# Editing a minibinder against an SMI1/KNR4 family protein

The binder covers a mixed surface on an SMI1/KNR4 family protein from Actinomycetes: an aromatic patch, several acidic side chains and a glycine-rich loop. It is a 65-residue minibinder that meets this surface mainly through two helices.

Target sequence: MPISGPEVDSWIDEMSHLASQFVARFEVTYGFPPDEHYVSRVADSGGRNALATALGGAVARDLIDFYSRVAQVSLPDVGPGFFVDEAECVVEGLRGAQPTQVSSVSNRTIVVFGSDGGGALFAADCQTGEIVRLDGGSLVGNIYEAAESGVQVIARDVEGFMQFLYREMLRQTPADD

Starting binder: SKLDERKQRAELRKFLRKQGLTKFQKRGIPRKFNNFTKELVANNGGEVTREQFEEFLADVRKDIQ

Here is the predicted structure of the unmutated complex.
């Protein structure tokens, strides 16, 4: 499903605002200084264009729409830490730097686009558009081998993943104490 | 406890920034750390000690040489 440009722009602004609030209260809340947190905008279309060339089909459109506006996400202290890679890194993943297949109860063809601070991977399923979290598996060539429990669908699509990160930001922002 | 884990992850990130690693090397090490801590908790029933954390960092240092 295509994501609207204004929707992604709004998400960047909202996430950046929440990241600012989180960082502002971090040291008081946790007793040590935070790392840098940001949701960056693209400077040009280079990464988006490289990704479009490397991908095909409907899953590629959602990622292309997202990467038309988002350069990178780095939220290292939010929960376990959440990271969304720049488009050029996603392309390098497709070329051998990351797994492109999951072997579990069922097989999936995937595009890795992010990670968390515990080393789990976030990937889009090329056939379903689902976003999966991969944890605890082994890399054998380009295949991520995992038990059933190591493959978790966390969103139906990229828009759902954006909402997942938004909810994590809200959950991790300290309430009144 | 969550505060201990959060601080250990922050220390690991600072350590890795000083090592000049590629983006992909940096992802592999947090996964190794997560597995390391899970095994210690399972075997010892407790939290990761400072000594165990420093041993892990020493092992990482050797692996990236």
């Amino acid at each position: 499903m295509p994501i609207s440009g204004p929707e992604v722009d709004s998400w960047i602004d909202e996430m950046s605002h929440l990241a600012s609030q989180f960082v502002a209260r971090f040291e008081v809340t946790y007793g040590f200084p935070p790392d840098e947190h940001y949701v960056s905008r693209v400077a040009d279309s280079g990464g988006r264009n490289a990704l479009a060339t490397a991908l095909g089909g409907a899953v590629a459109r959602d990622l292309i729409d997202f990467y038309s506006r988002v350069a990178q996400v780095s939220l290292p202290d939010v929960g376990p830490g959440f990271f969304v890679d720049e488009a050029e890194c996603v392309v390098e993943g497709l070329r051998g730097a990351q797994p492109t297949q999951v072997s579990s109860v069922s097989n999936r063809t995937i595009v890795v686009f992010g990670s968390d601070g515990g080393g789990a991977l976030f990937a889009a399923d090329c056939q379903t558009g689902e976003i999966v979290r991969l944890d605890g598996g082994s890399l054998v060539g380009n295949i991520y081998e995992a038990a059933e429990s190591g493959v978790q669908v966390i969103a139906r699509d990229v828009e759902g993943f954006m909402q997942f990160l938004y909810r994590e930001m809200l959950r991790q922002t300290p309430a009144d104490d | 406890s969550k505060l201990d884990e959060r601080k250990q992850r922050a220390e690991l990130r600072k350590f890795l920034r000083k090592q000049g690693l590629t983006k992909f090397q940096k992802r592999g090490i947090p996964r190794k750390f997560n597995n390391f801590t899970k095994e210690l908790v399972a075997n010892n029933g407790g939290e990761v000690t400072r000594e165990q954390f420093e041993e892990f960092l020493a092992d990482v240092r050797k692996d990236i040489q």

All structures and binding effects here are model predictions, and experiments might show otherwise. Edited residues always belong to the binder, and their contact partners to the target. Each variant is built on and compared with the template, the best design so far.

## Arginine 6 to methionine, alanine 10 to proline

In the first helix, Arg6 lies against target Phe26, Tyr30 and Phe32 and hydrogen-bonds to the Asp77 backbone. Ala10 also touches Phe32. The variant underperforms badly in silico, with no reliable placement on the target. Methionine cannot donate that hydrogen bond and proline disrupts helices, so either edit could be responsible.

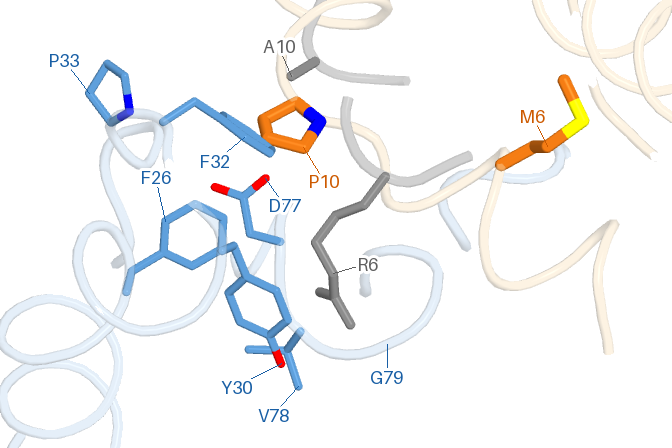
Arginine 6 to methionine and alanine 10 to proline, laid onto the earlier pose near target Phe26, Tyr30, Phe32 and Asp77, with old side chains gray, new ones orange and target residues blue. Each close-up shows one of several predicted models, with close polar atoms joined by dashes; the description keeps to bonds found in a majority of the models.

## Arginine 6 to glutamine, lysine 38 to glutamate

Arg6 sits in the aromatic patch, while Lys38, in the second helix, forms a salt bridge with target Asp135. In silico, this pair underperforms by a wide margin, and the binding mode becomes uncertain. Glutamine lacks arginine's reach and charge, and glutamate may repel Asp135.

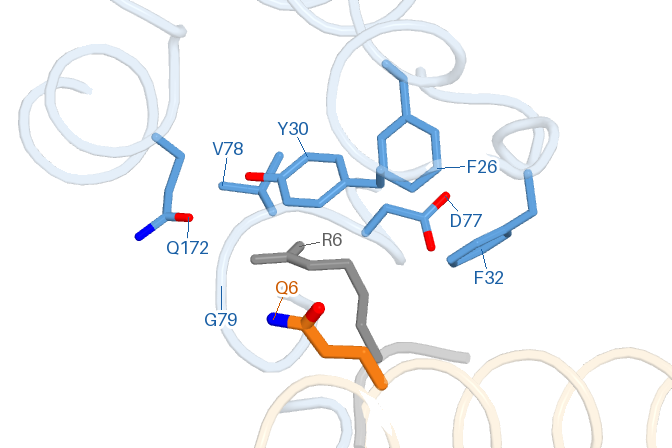
Arginine 6 to glutamine, overlaid on the earlier pose near target Phe26, Tyr30, Phe32 and Asp77.

## Serine 1 to methionine, lysine 7 to glutamine

Ser1 has no lasting contact, and Lys7 rests against target Phe32. The variant heavily underperforms in silico and finds no dependable pose. Lys7 is the likelier cause, since a positive side chain can interact favorably with an aromatic ring, but it is not edited alone.

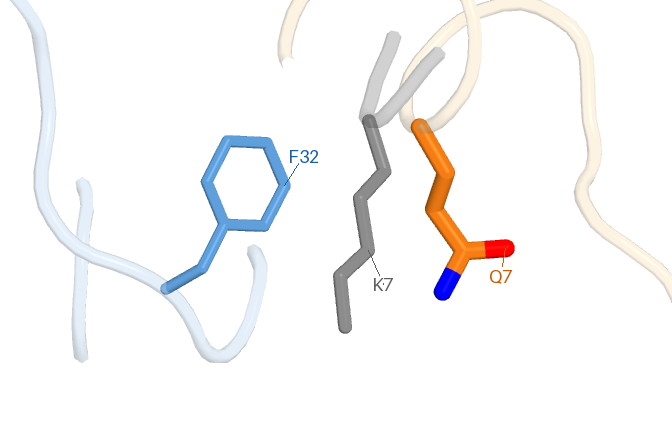
Lysine 7 to glutamine, overlaid on the earlier pose beside target Phe32.

## Glutamine 8 to phenylalanine, arginine 17 to lysine, valine 41 to leucine

Of these residues, only Arg17 steadily engages the target, pairing with Asp35. The variant outperforms the template in silico and replaces it, carrying all three edits forward.

None of the new side chains holds a steady contact, but the binder shifts. Its Arg9 hydrogen-bonds to the target Pro80 backbone, and its Ile29 backbone bonds to those of Gly117 and Gly119, while Arg13, Phe24 and Arg31 each give up a contact. The new seating may explain the gain, though no single edit can be credited.

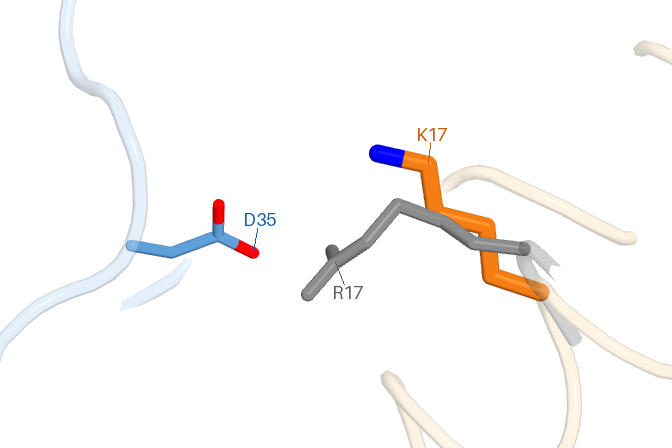
Arginine 17 to lysine, with target Asp35.

## Lysine 7 to valine, arginine 9 to glutamine, arginine 31 to leucine

Lys7 touches target Phe32, and Arg9 bonds to the Pro80 and Gly117 backbones. Arg31 now pairs with Asp135 and lies against Gly136. This combination underperforms severely in silico, leaving no trustworthy pose. Removing three positive charges from a binder facing an acidic target probably costs too much.

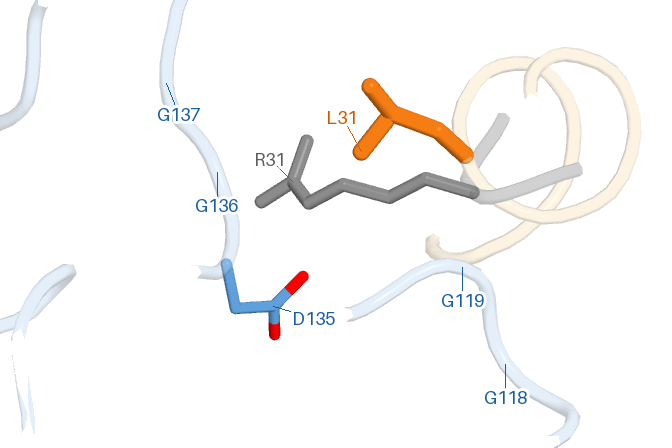
Arginine 31 to leucine, overlaid on the earlier pose near target Gly119, Asp135 and Gly136.

## Glycine 28 to glutamate, asparagine 34 to tyrosine

Gly28 grazes target Phe83 and Gly117, and Asn34 rests on Gly118. In silico, the variant underperforms the template. Glu28 brushes Leu139 and Tyr34 reaches both Gly118 and Asp135, but binder Arg9 and Ile29 lose their bonds to the glycine-rich loop. The added bulk may disturb the fit there.

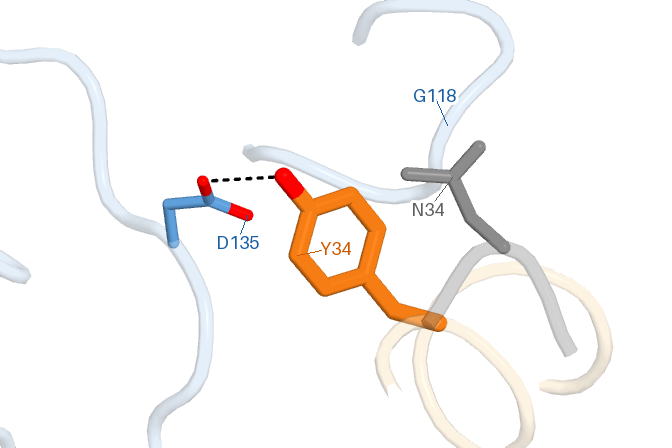
Asparagine 34 to tyrosine near target Gly118 and Asp135, with the old binder overlaid on the new pose.

## Glycine 28 to aspartate, proline 30 to histidine

Both residues only skim the target, Gly28 at Phe83 and Gly117, and Pro30 at Gly118. The variant strongly outperforms the template in silico, and both edits are kept.

Asp28 has no steady partner, and His30 lightly touches target Gly117 through Gly119. Binder Lys23 gains a salt bridge with Asp85, Leu3 meets Tyr30, and Phe24 regains Glu92. Replacing glycine and proline may let the second helix settle better. The Ile29 backbone bonds vanish here too, so their loss alone cannot explain the previous result.

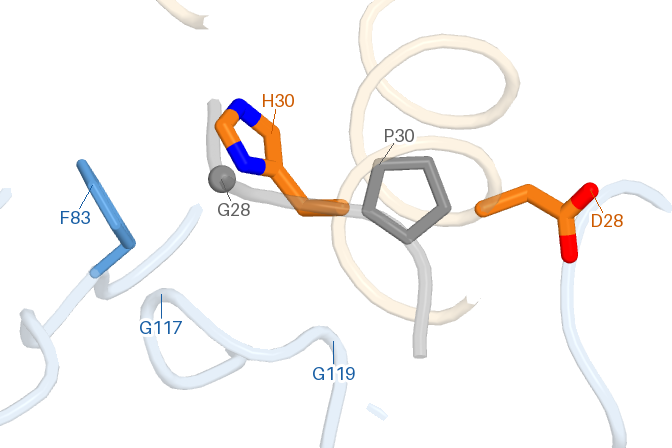
Glycine 28 to aspartate and proline 30 to histidine, near target Phe83, Gly117 and Gly119.

## Lysine 7 to methionine, phenylalanine 24 to leucine

Lys7 contacts target Phe32, while Phe24 nestles among Cys89, Glu92, Ala97 and Gln98. The result underperforms sharply in silico, with no convincing pose. Methionine keeps much of lysine's length without its charge, and leucine lacks the broad, flat ring. Either loss might unseat the binder.

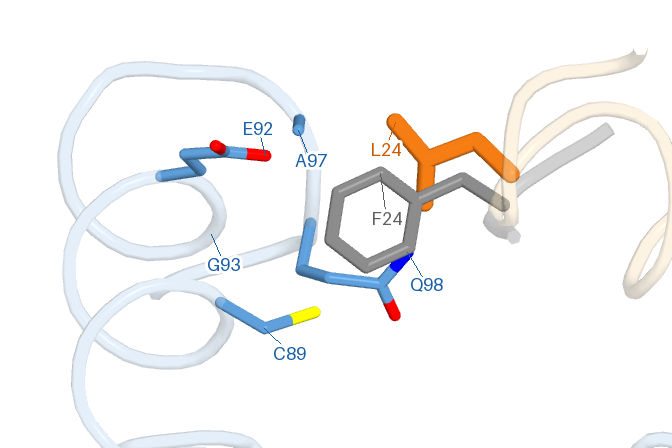
Phenylalanine 24 to leucine, overlaid on the earlier pose among target Cys89, Glu92, Ala97 and Gln98.

## Leucine 3 to phenylalanine, lysine 38 to methionine

Leu3 leans on target Tyr30, and Lys38 pairs with Asp135. The variant performs about level with the template in silico and is not kept. Neither new residue holds a contact, although binder Arg9 regains its bond to the Pro80 backbone. Both original contacts seem dispensable.

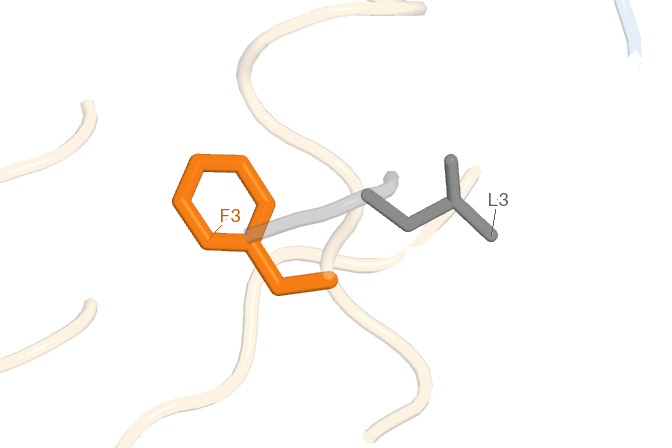
Leucine 3 to phenylalanine, with the old binder overlaid on the new pose and no target residue close enough to draw.

## Lysine 17 to arginine, threonine 37 to isoleucine, leucine 41 to valine

In this template Lys17 bridges to target Asp35, while Thr37 and Leu41 have no steady partners. Performance in silico is essentially unchanged, so the template stays. Arg17 makes the same salt bridge and the other two remain uninvolved, suggesting that either positive residue serves at position 17.

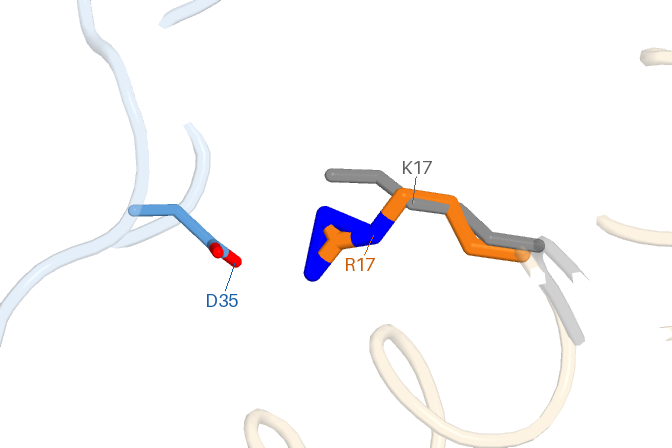
Lysine 17 to arginine, with target Asp35.

## Phenylalanine 24 to methionine, asparagine 34 to glutamine

Phe24 occupies the target site around Cys89 and Ala97, and Asn34 lies against Gly118. This variant underperforms in silico. Met24 keeps Gln98 and reaches Leu121 but leaves Cys89, Glu92 and Ala97. Gln34 only grazes Gly118, and binder Lys38 loses its salt bridge. A flexible chain probably fills the ring's site less well.

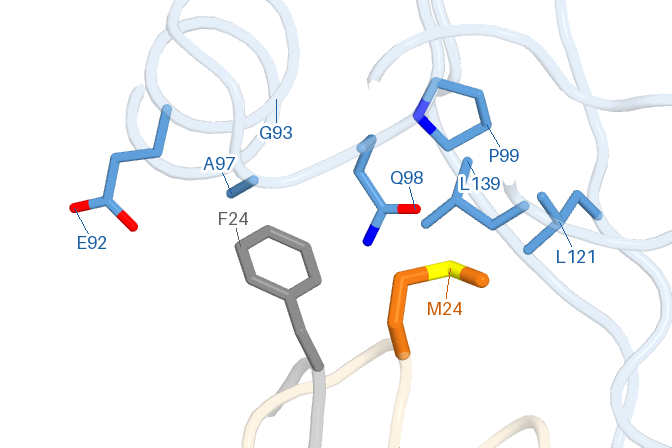
Phenylalanine 24 to methionine, near target Glu92, Ala97, Gln98 and Leu121.

## Arginine 6 to lysine, lysine 23 to threonine, phenylalanine 24 to glutamate

Arg6 sits in the aromatic patch, now also hydrogen-bonding to target Tyr30. Lys23 pairs with Asp85 and, like Phe24, touches Cys89. In silico the variant underperforms drastically, and no pose is well defined. Lysine lacks arginine's flat head, threonine cannot form a salt bridge, and glutamate could repel target Glu92. Their effects cannot be separated.

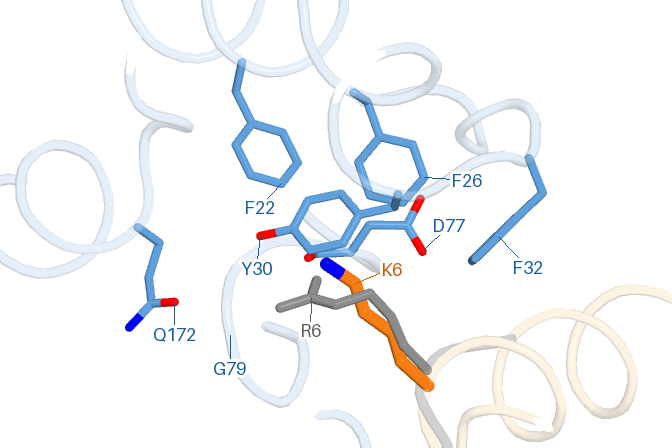
Arginine 6 to lysine, overlaid on the earlier pose near target Phe26, Tyr30, Phe32 and Asp77.

## Leucine 3 to arginine, lysine 23 to arginine

Leu3 touches target Tyr30, and Lys23 engages Asp85 and Cys89. The pair underperforms by a large margin in silico. Both arginines keep those partners, but binder Phe24 leaves Cys89, Glu92 and Ala97 and meets Leu139. The bulkier neighbor at position 23 may displace the ring.

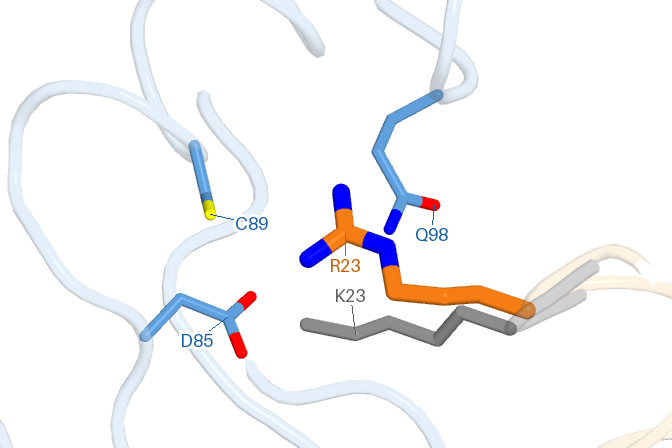
Lysine 23 to arginine near target Asp85, Cys89 and Gln98, with the old binder overlaid on the new pose.

## Leucine 3 to threonine, arginine 27 to lysine, lysine 38 to arginine

Leu3 meets target Tyr30, and Lys38 pairs with Asp135. Arg27 bridges to Asp85, hydrogen-bonds to Ser115 and lies against Leu121. The variant greatly underperforms in silico.

Lys27 keeps the salt bridge but loses the hydrogen bond and Leu121. Thr3 only brushes the aromatic patch, and Arg38 retains Asp135 but approaches the like-charged target Arg133. Binder Arg6 and Phe24 also shed contacts. Preserving charge apparently does not preserve the fit.

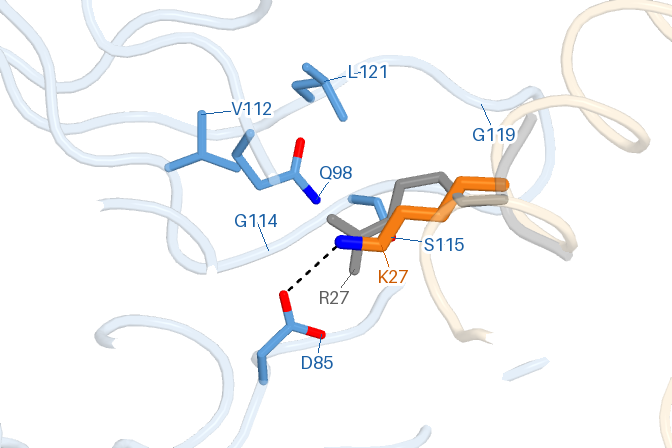
Arginine 27 to lysine, near target Asp85, Gln98, Ser115 and Leu121.

## Phenylalanine 24 to methionine, arginine 31 to leucine

Phe24 sits among target Cys89, Glu92, Ala97 and Gln98, and Arg31 rests on Gly119. Together these edits underperform steeply in silico. Leu31 keeps Gly119, but the binder shifts: Met24 lies against Gln98, Pro99 and Leu139, and Arg27 loses its bonds to Asp85 and Ser115. The ring may help hold the second helix in register.

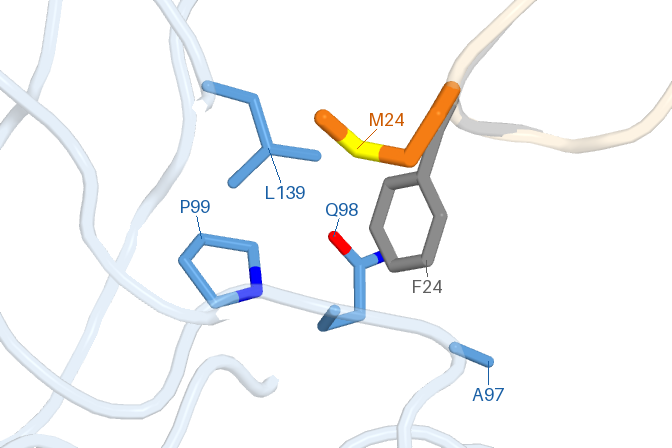
Phenylalanine 24 to methionine near target Gln98, Pro99 and Leu139, with the old binder overlaid on the new pose.

## Phenylalanine 36 to alanine, threonine 49 to serine

Neither Phe36, in the second helix, nor Thr49, in a loop, steadily touches the target. In silico this variant outperforms the template and takes its place with both edits.

The new residues also stay clear of the interface. Binder His30 settles against Gly118 and Arg31 reaches Leu139, while Leu3 loses Tyr30, Lys23 loses Cys89 and Phe24 loses Glu92. These trades do not clearly explain the gain, which may arise within the binder's fold.

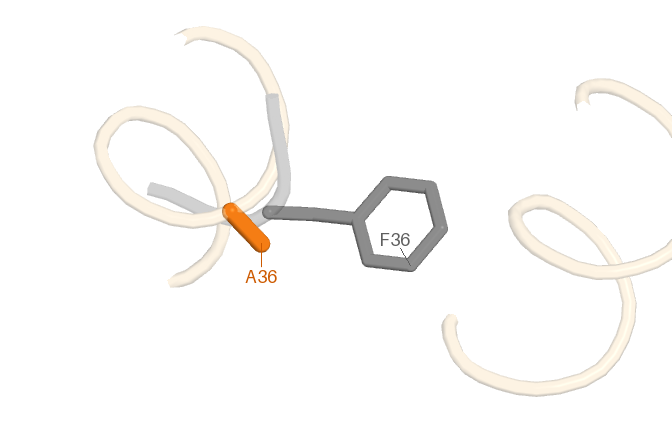
Phenylalanine 36 to alanine, with no target residue close enough to draw.

## Lysine 17 to arginine, arginine 27 to glutamate, arginine 31 to leucine

Lys17 pairs with target Asp35. Arg27 engages Asp85, Gln98, Ser115 and Leu121, while Arg31 touches Gly119 and Leu139 and bonds to the Gly137 backbone. The variant underperforms in silico.

Arg17 keeps its bridge. Glu27 still hydrogen-bonds to Gln98 and Ser115 but puts a negative charge beside Asp85, and Leu31 retains only Gly119. Repulsion and lost contacts probably share the cost, perhaps softened by the surviving hydrogen bonds.

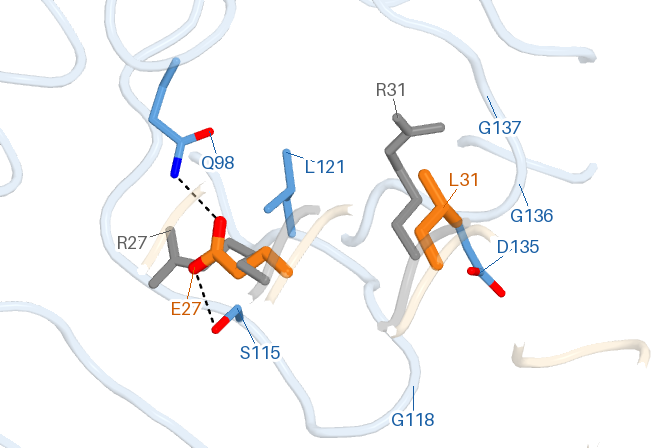
Arginine 27 to glutamate and arginine 31 to leucine, near target Gln98, Ser115, Leu121 and Gly137.

## Phenylalanine 24 to histidine, arginine 31 to lysine

Phe24 contacts target Cys89, Ala97 and Gln98, and Arg31 spans Gly119, Gly137 and Leu139. This pair underperforms dramatically in silico and yields no credible pose. Histidine is smaller and more polar than phenylalanine, and lysine offers less hydrogen bonding than arginine. Either difference could matter.

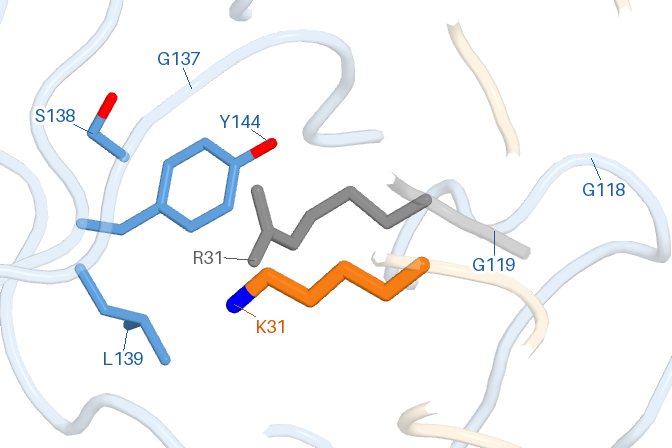
Arginine 31 to lysine, overlaid on the earlier pose near target Gly119, Gly137 and Leu139.

## The best design and what the target wants

The last template is the best overall. It far outperforms the starting binder in silico, with a confidently predicted interface, and carries Phe8, Lys17, Asp28, His30, Ala36, Leu41 and Ser49.

Final binder: SKLDERKFRAELRKFLKKQGLTKFQKRDIHRKFNNATKELLANNGGEVSREQFEEFLADVRKDIQ

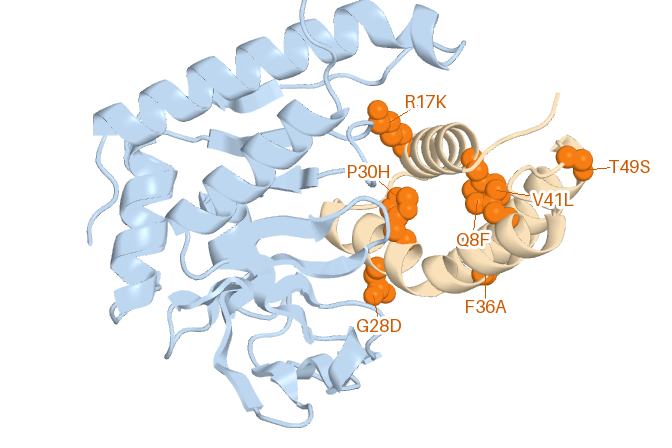
The final complex, with the target pale blue, the binder pale orange and side chains that differ from the start as orange spheres.

Every variant combines edits, so preferences at single positions are inferences. On the first helix, the predictions favor Arg6 against the target's aromatic patch, with Lys7 and a small Ala10 beside Phe32. Binder Arg13 pairs with target Asp35 and Asp77, and position 17 accepts lysine or arginine opposite Asp35.

On the second helix, they favor Phe24 against target Cys89, Ala97 and Gln98, with Lys23 and Arg27 facing Asp85. Binder His30, Arg31 and Asn34 cover the glycine-rich loop, and Asp28 with His30 is preferred to the original glycine and proline. Leu3 and Lys38 appear less important.

The predictions argue against replacing the Phe24 ring, stripping positive charge from the core interface, enlarging residue 34, or assuming that lysine and arginine are interchangeable at positions 6, 23, 27 and 31. The modelled gains all leave the main anchors intact and come from edits at the margins of the interface or away from it.